The target is Prp, a ribosomal-processing cysteine protease from Vagococcus fluvialis. The site spans helices, strands and loops, and a 90-residue minibinder meets it mainly with its own strands. All structures and binding effects described here come from computation, not measurement.

Target sequence: MIKAIFNIDRNLQHLTTDFTYTIMGHANHGEYGHDIVCAAVSALTASISNELIKSVPEELQEVDFTDGFVRVKLKLPNELILKDTFKVNYSIKLFSMLLGNMKQLSNEYPLNVSFQSDVKINLDELIQDE

Starting binder: RRRYRVEAGVDEENNVAYVVGTPEDEDDDDALYLDADAYIEDGNVYISVLYFGPDDTFDLGIVAWKVPADDVESPLAAALLASRAVLEAR

Computed backbone of the complex, before any changes:
Amino acid sequence: MIKAIFNIDRNLQHLTTDFTYTIMGHANHGEYGHDIVCAAVSALTASISNELIKSVPEELQEVDFTDGFVRVKLKLPNELILKDTFKVNYSIKLFSMLLGNMKQLSNEYPLNVSFQSDVKINLDELIQDE
Amino acid sequence: RRRYRVEAGVDEENNVAYVVGTPEDEDDDDALYLDADAYIEDGNVYISVLYFGPDDTFDLGIVAWKVPADDVESPLAAALLASRAVLEAR
């Protein structure tokens, strides 16, 4: 099973918004349907991650690509939002596209993909888990 | 038209105003959650608002403003006004 975890964390003390995704799980080349879903997840994850690395390398606090595990953390200081609005909007769109597509895959292939999102804001955590 | 629960205050230690808005009807696909902050630096108030939808995070975004401190009553007032503007734009 592939597990996709997305986190948004707003920090009053440092005035940043951090966007993190973790996608883990192995392709099993012997199982029908599983190979197709793993290929889709791998292509989406690689495409979005490579574009983030290319376009916003300085804002990427963590990039980890190992076999069966991807973790990317994007750190956006509040002041950057005004300074380079295009960079910020572009990076959030990339994050949102990956998140939305993983949620859609988990709905269509619930035995192959699990999806979780967790949002920590200035007050108590607002959870949009599935 | 849409109703929101709003919590707002000032973090006195960091001198940062905050506003959190949640939709009263969480089944409304057009409603937004929002989290705003505002602070003063060098004679300006800086505001940012994170917003996202209830069941579809495709509506995820951040907007920001910089206004002269003399143009607003307080960082908290600025954060409340910015939050209202985000909600009304939808």
């Amino acid at each position: 099973m592939i597990k996709a975890i997305f986190n948004i964390d707003r920090n009053l003390q440092h005035l940043t918004t951090d966007f993190t995704y973790t996608i883990m799980g192995h392709a099993n080349h012997g199982e029908y349907g599983h190979d197709i879903v793993c290929a889709a997840v791998s292509a989406l994850t690689a495409s979005i991650s490579n574009e983030l690395i290319k376009s916003v390398p300085e804002e990427l606090q963590e990039v980890d690509f190992t076999d069966g595990f991807v973790r990317v953390k994007l750190k956006l200081p509040n002041e950057l939002i005004l300074k380079d609005t295009f960079k910020v909007n572009y990076s959030i769109k990339l994050f949102s596209m990956l998140l939305g597509n993983m949620k859609q895959l988990s709905n269509e292939y619930p035995l192959n993909v699990s999806f979780q999102s967790d949002v920590k804001i200035n007050l108590d955590e607002l959870i949009q888990d599935e | 038209r849409r109703r929101y629960r709003v919590e707002a205050g000032v973090d006195e230690e960091n001198n940062v105003a905050y506003v959190v808005g949640t939709p009263e009807d969480e089944d409304d696909d057009d409603a937004l959650y929002l989290d705003a902050d505002a602070y003063i630096e060098d004679g300006n108030v800086y505001i940012s608002v994170l917003y996202f939808g209830p069941d579809d995070t495709f509506d995820l975004g951040i907007v920001a403003w910089k206004v002269p401190a003399d143009d607003v009553e307080s960082p908290l007032a600025a954060a409340l006004l910015a939050s209202r503007a985000v909600l009304e734009a939808r």

Each mutant alters the binder and is compared with the baseline, the best design up to that point.

L50I/A64V changes strand residues that touch target Arg10 (Leu50) and target Ile81 and Leu82 (Ala64). We'd expect binding to be far weaker than the baseline's. No reliable complex emerges; branching near the backbone may crowd either position.

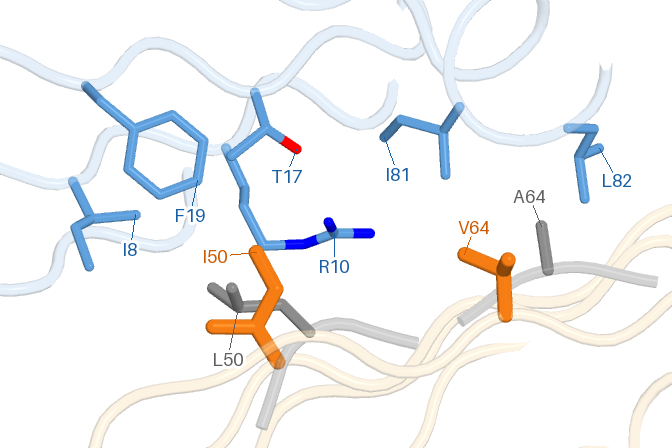
L50I/A64V near target Arg10, Ile81 and Leu82, with old side chains gray, new ones orange and target residues blue. The close-ups each come from a single predicted structure, whose polar contacts are dashed; a bond that most other predictions lack is treated as absent in the text.

V20A/P54Y/A64L alters Val20, against target Ile121 and Leu123, Pro54, which has no steady contact, and Ala64 again. The modelled hold is much looser. The placement is again uncertain. Both mutants enlarge Ala64, suggesting little room there, though neither isolates it.

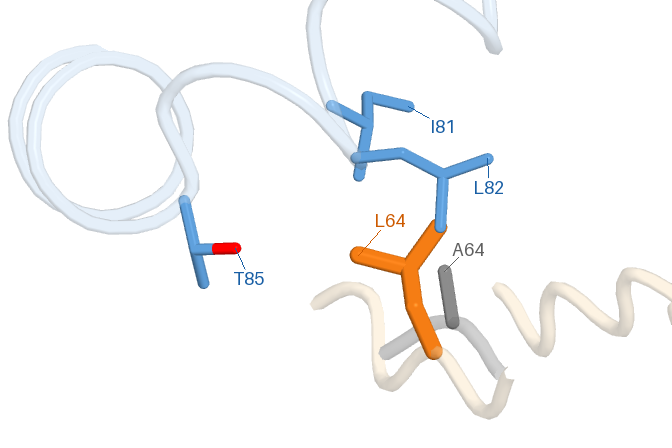
A64L beside target Ile81, Leu82 and Thr85.

In D35A/S48G/F58V, the original Asp35 forms a salt bridge with target Arg10, Ser48 hydrogen-bonds to target Arg10 and Asn78, and Phe58 covers target Gly100. Predicted binding declines. Ala35 touches only target Ile121, Gly48 keeps a backbone bond to Arg10, and Val58 loses contact, so the smaller side chains probably leave too little interface.

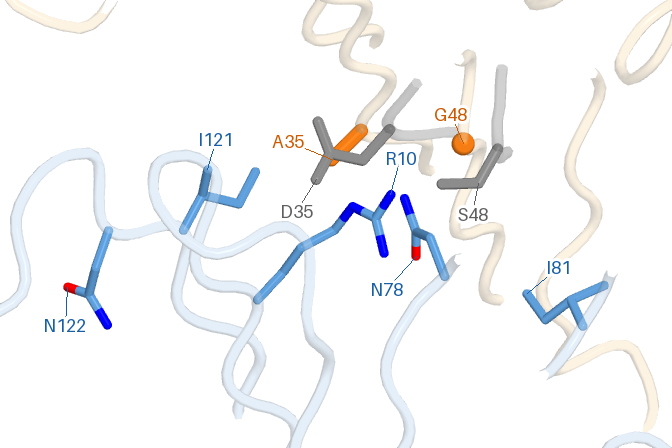
D35A/S48G near target Arg10, Asn78 and Ile121.

D37M/Y39I/K66M replaces Asp37, which pairs with target Arg10 and hydrogen-bonds to target Asn78, Tyr39, on target Leu15, and Lys66, grazing target Leu82. This binder is predicted to stick about as well as the baseline. It shifts, with Met37 against target Arg10 and Leu12, Ile39 on Leu15 and Met66 on Leu82. Nonpolar packing may offset the lost polar bonds.

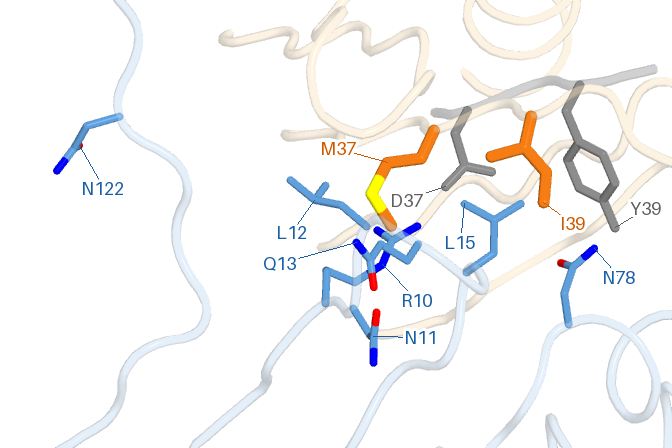
D37M/Y39I near target Arg10, Leu12 and Leu15.

V20I/D37I changes Val20, on target Ile121 and Leu123, and again removes the salt bridge from Asp37. We'd expect stronger binding, and this becomes the baseline. Ile20 touches target Leu123, Ile37 lies against target Arg10, and binder Asp11 and Asn14 reach target Leu12. Arginine's hydrocarbon stem can serve as a packing surface, which may explain why the charge pair is dispensable.

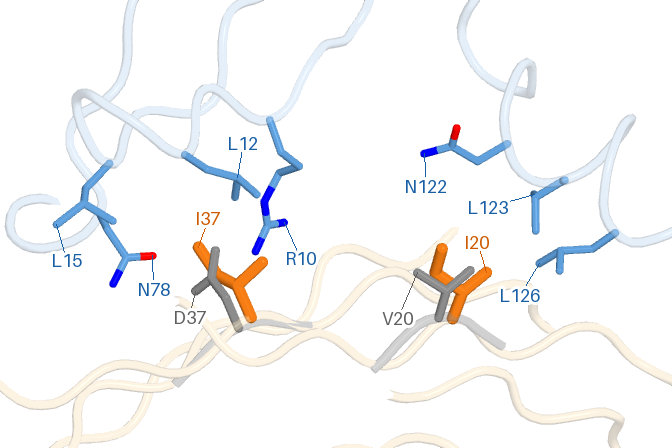
V20I/D37I near target Arg10, Leu12 and Leu123.

E13R/D35I/T57G alters Glu13, without a steady partner, Asp35, on target Arg10, and Thr57, which touches target Leu99 and bonds through its backbone to target Ser96. The computed hold is firmer, and all three mutations carry forward. The binder shifts, both residues 35 and 57 keep their backbone bonds, and Arg13 brushes target Leu123. Ile35 adds packing on target Ile121, a plausible but unisolated source of the gain.

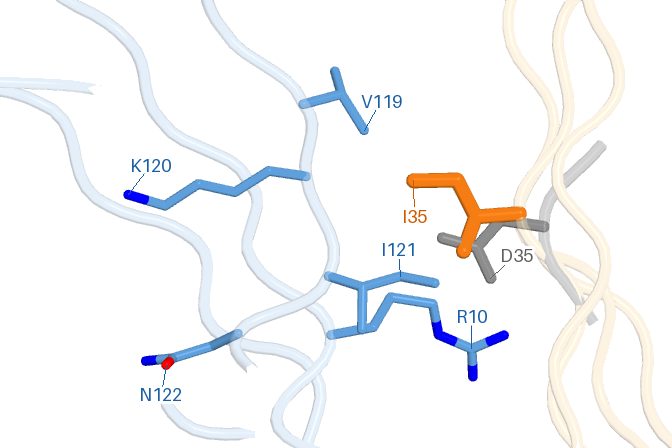
D35I near target Arg10, Val119, Lys120 and Ile121.

I20A/I35E/Y39L changes both isoleucines now touching target Ile121, plus Tyr39 on target Leu15. Predicted binding falls sharply. Leu39 keeps its partner, but Ala20 loses contact, Glu35 stops packing on target Arg10, and the binder moves. Stripping nonpolar cover from around Ile121 is a likely cost.

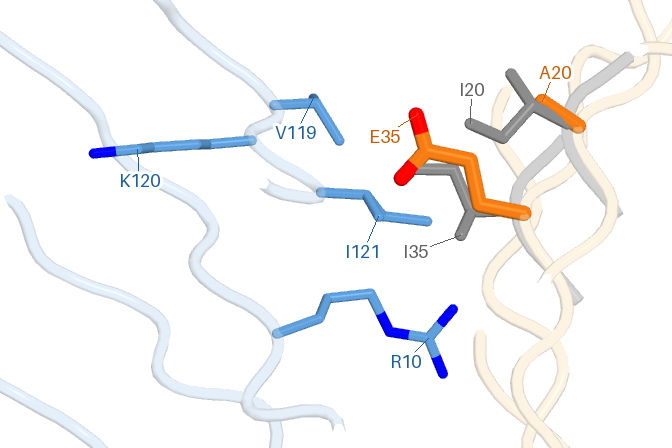
I20A/I35E near target Arg10 and Ile121.

F52V/D55E replaces Phe52, on target Val119, and Asp55, which skims target Lys103. The mutant is predicted to stick about as well as the baseline, which stays. Both contacts persist and binder Leu50 reaches target Ile8, so position 52 apparently needs no aromatic ring.

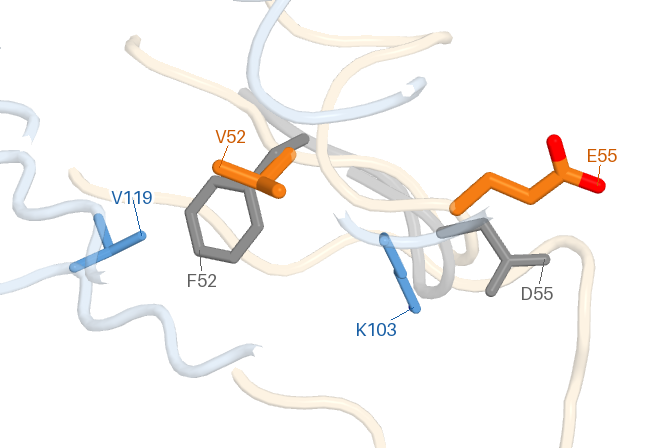
F52V/D55E beside target Val119 and Lys103.

D55E/I62T repeats the mutation near target Lys103 and changes Ile62, which rests on target Ile81 and Ile92. We'd expect far weaker binding. Thr62 touches the same pair but brings a hydroxyl between nonpolar side chains. Since D55E was tolerated alongside F52V, I62T is the likelier cause.

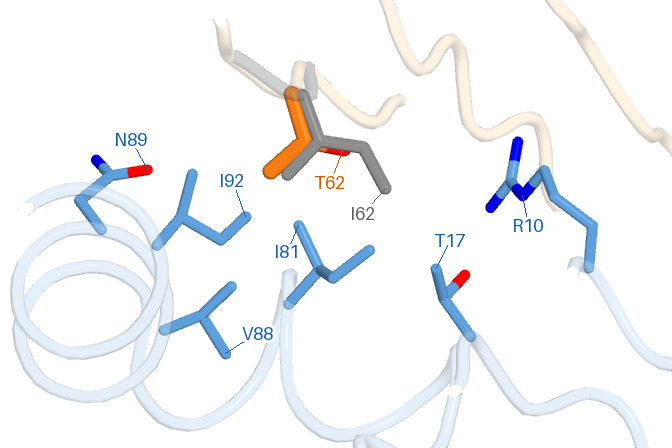
I62T near target Ile81, Val88 and Ile92.

Y46W/G61P alters Tyr46, on target Leu82, and Gly61, just reaching target Ile92. The modelled hold is much looser. Trp46 adds target Glu79, but Pro61 makes no steady contact and binder Gly57 loses its bond to target Ser96. Proline lacks a backbone NH and may distort the strand.

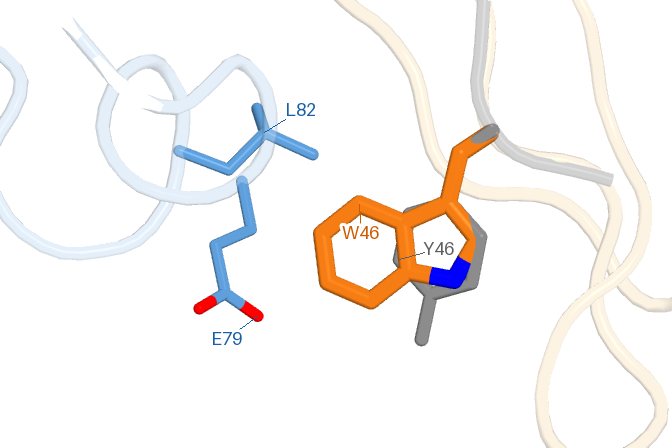
Y46W beside target Glu79 and Leu82.

Y39K/D55N changes Tyr39, on target Leu15, and Asp55, at the edge of target Lys103. Predicted binding drops steeply. Those contacts remain, but the binder shifts and its Asp11 and Asn14 leave target Leu12. A charge may suit the Leu15 surface poorly, though D55N could contribute.

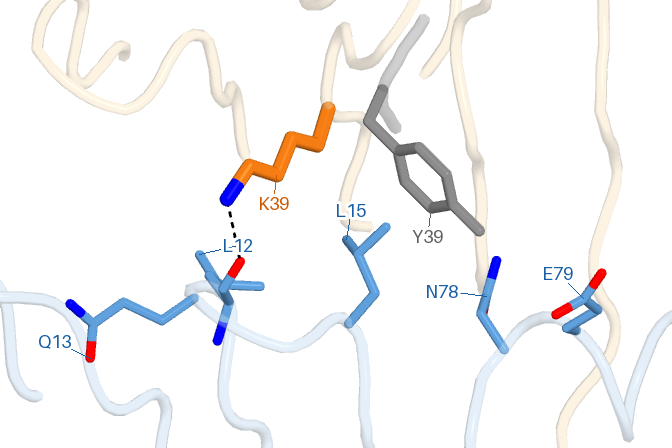
Y39K near target Leu12, Leu15 and Asn78.

D11I/L60W/I62W replaces Asp11, on target Leu12 and Leu123, Leu60, among target Ile8, Ile92, Phe95 and Ser96, and Ile62, on target Ile81 and Ile92. This binder is predicted to stick far worse. Ile11 keeps Leu12 and the tryptophans reach additional residues, but the binder moves and its Ile35 loses the backbone bond to target Arg10. The rings probably overfill the space.

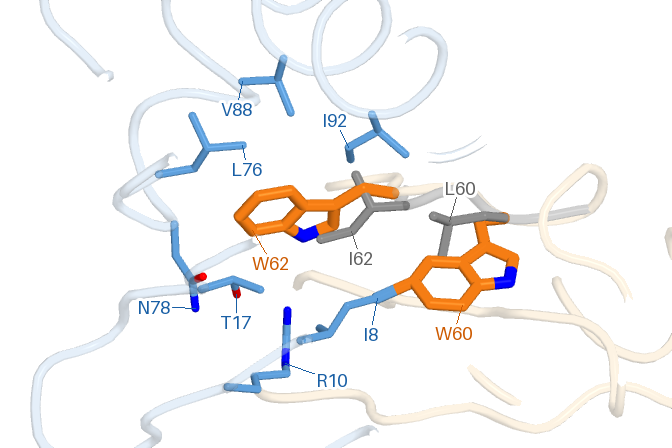
L60W/I62W near target Ile8, Thr17, Val88 and Ile92.

N14M/I62M alters Asn14, against target Leu12 and Gln13, and Ile62, on target Ile81 and Ile92. We'd expect weaker binding. Met62 adds target Thr17, while Met14 and binder Asp11 lose Leu12. That loss, or methionine's greater flexibility, could be responsible.

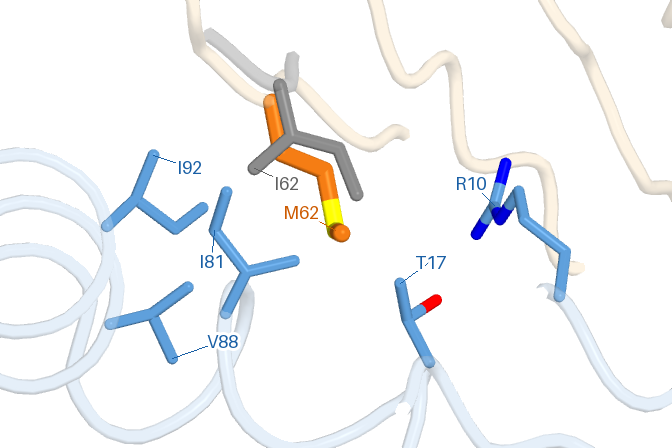
I62M near target Thr17, Ile81 and Ile92.

I37G/D56N changes Ile37, on target Arg10 and Leu12, and Asp56, lightly touching target Leu99 and Lys103. The computed hold is looser. Asn56 hydrogen-bonds to target Ser117, but Gly37 hardly reaches the target and binder Gly57 loses its bond to target Ser96. The new bond seemingly cannot repay these losses.

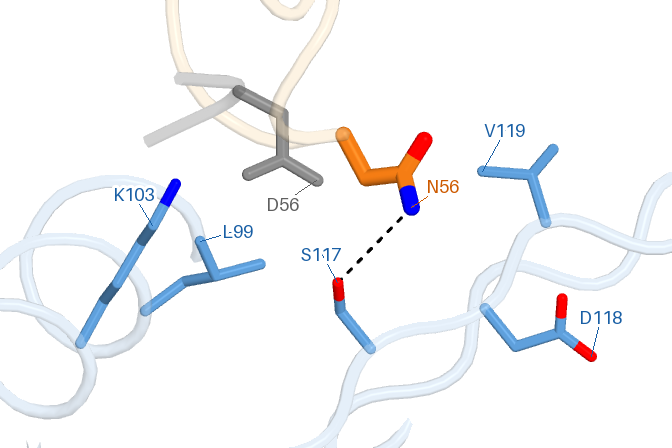
D56N near target Lys103, Ser117 and Val119.

I37L/V49E revisits Ile37 and changes Val49, which grazes target Arg10. Predicted binding declines. Leu37 and Glu49 keep the same partners, so the contacts offer no explanation. Both mutations remove a beta-branched residue, a type that favors strands.

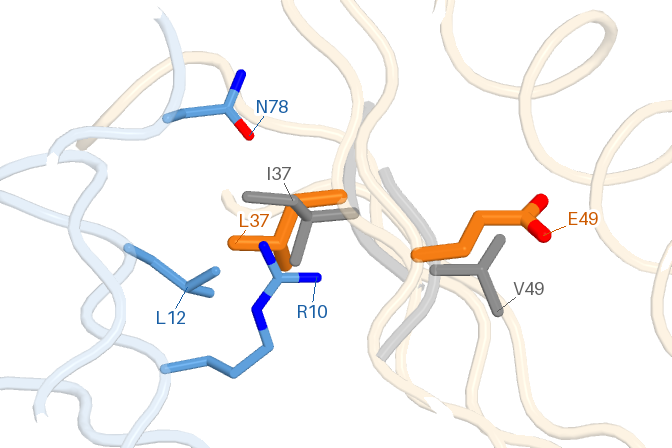
I37L/V49E near target Arg10, Leu12 and Asn78.

F52L/P54I replaces Phe52, on target Val119, and Pro54, just touching target Lys103. This binder is predicted to stick better and becomes the baseline. Leu52 keeps Val119, and the backbones of Ile54 and binder Asp55 now hydrogen-bond to Lys103, although binder Gly57 loses its bond to target Ser96. Removing proline may let the loop settle against the lysine.

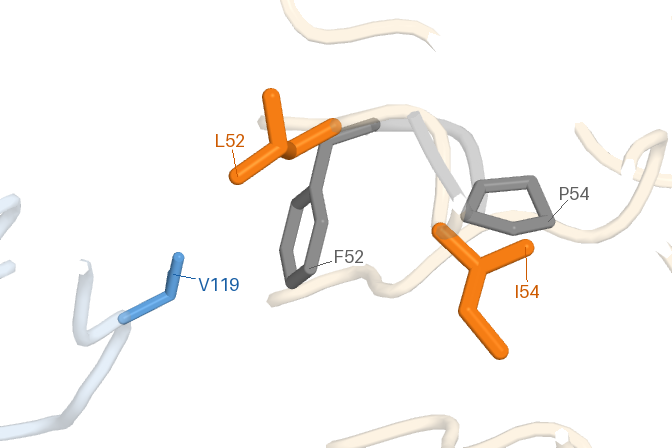
F52L/P54I with target Val119.

Y18L/F58Y alters Tyr18, on target Leu12 and Ile121, and Phe58, along target Met97, Gly100, Asn101 and Gln104. We'd expect far weaker binding. The binder shifts, Leu18 loses contact, and Tyr58 keeps only Met97 and Gly100. Leucine may be too short, or the added hydroxyl may unseat the ring.

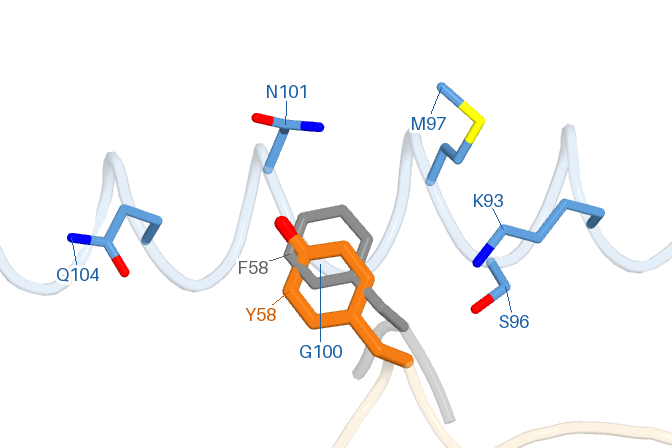
F58Y near target Met97, Gly100, Asn101 and Gln104.

V16I/A36Y changes Val16, on target Leu15, and Ala36, marginally touching target Arg10. The modelled hold is much looser. Ile16 adds target Leu12 as binder Asn14 loses it, and Tyr36 gains nothing. These small changes hardly explain the drop, though tyrosine might strain the binder's fold.

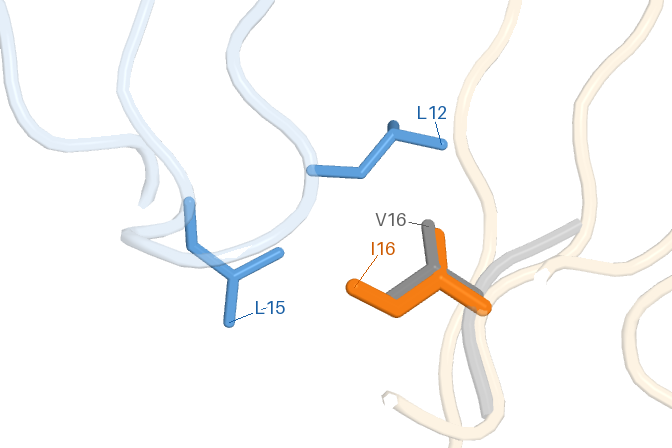
V16I beside target Leu12 and Leu15.

V49M/L52P replaces Val49, skimming target Arg10, and Leu52, on target Val119. Predicted binding falls sharply. Met49 stays peripheral, Pro52 loses contact, and binder Leu50 leaves Arg10. With phenylalanine, valine and leucine all accommodated at 52, proline probably disrupts the strand.

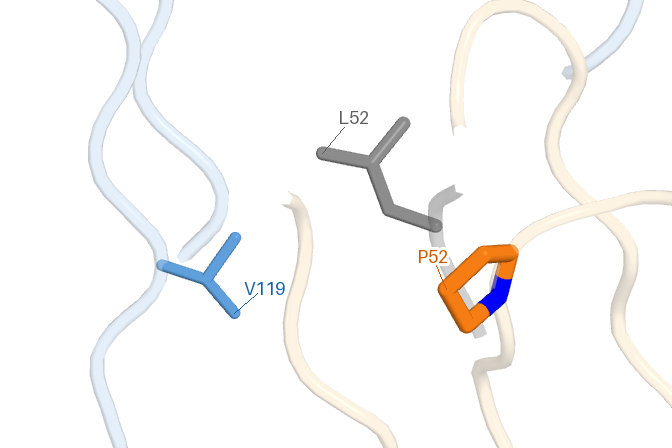
L52P beside target Val119.

The best design carries E13R/V20I/D35I/D37I/F52L/P54I/T57G. Its interface is confidently modelled, and it is predicted to bind far better than the starting binder.

Final binder: RRRYRVEAGVDERNNVAYVIGTPEDEDDDDALYLIAIAYIEDGNVYISVLYLGIDDGFDLGIVAWKVPADDVESPLAAALLASRAVLEAR

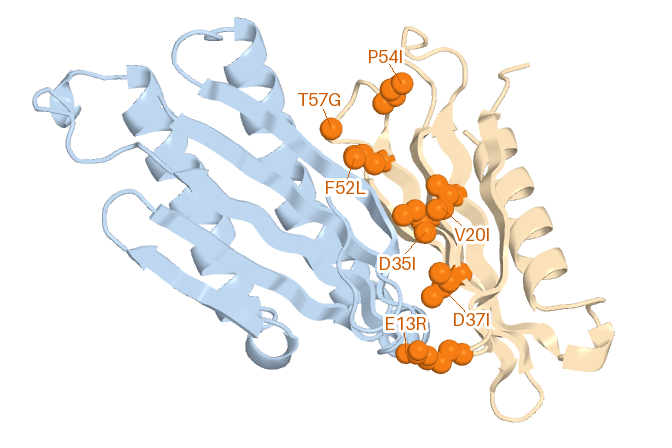
The final complex, with the target pale blue, the binder pale orange and side chains that differ from the start as orange spheres.

The predictions favor a largely nonpolar binder face anchored by hydrogen bonds. Around target Arg10, they favor isoleucine over aspartate at binder positions 35 and 37, with Leu50 alongside and bonds from Ser48 and the backbone of Ile35. Binder Tyr18, Ile20 and Ile35 cover target Ile121, while position 52 needs a nonpolar side chain for target Val119. Binder Val16 and Tyr39 meet target Leu15, Asp11 and Asn14 meet target Leu12, and Arg13 pairs with target Asp124.

Along the target's helices, the predictions favor keeping binder Leu60 and Ile62 against target Ile92, a small Ala64 against target Ile81 and Leu82, and Phe58 over target Gly100. The binder's backbone at 54 and 55 is best left able to bond to target Lys103.

They disfavor strand prolines, extra bulk at 60, 62 or 64, a polar residue at 62, charge at 35 or 39, and trimming 18, 20 or 37. Because every mutant combines mutations, each of these single-position preferences remains an inference.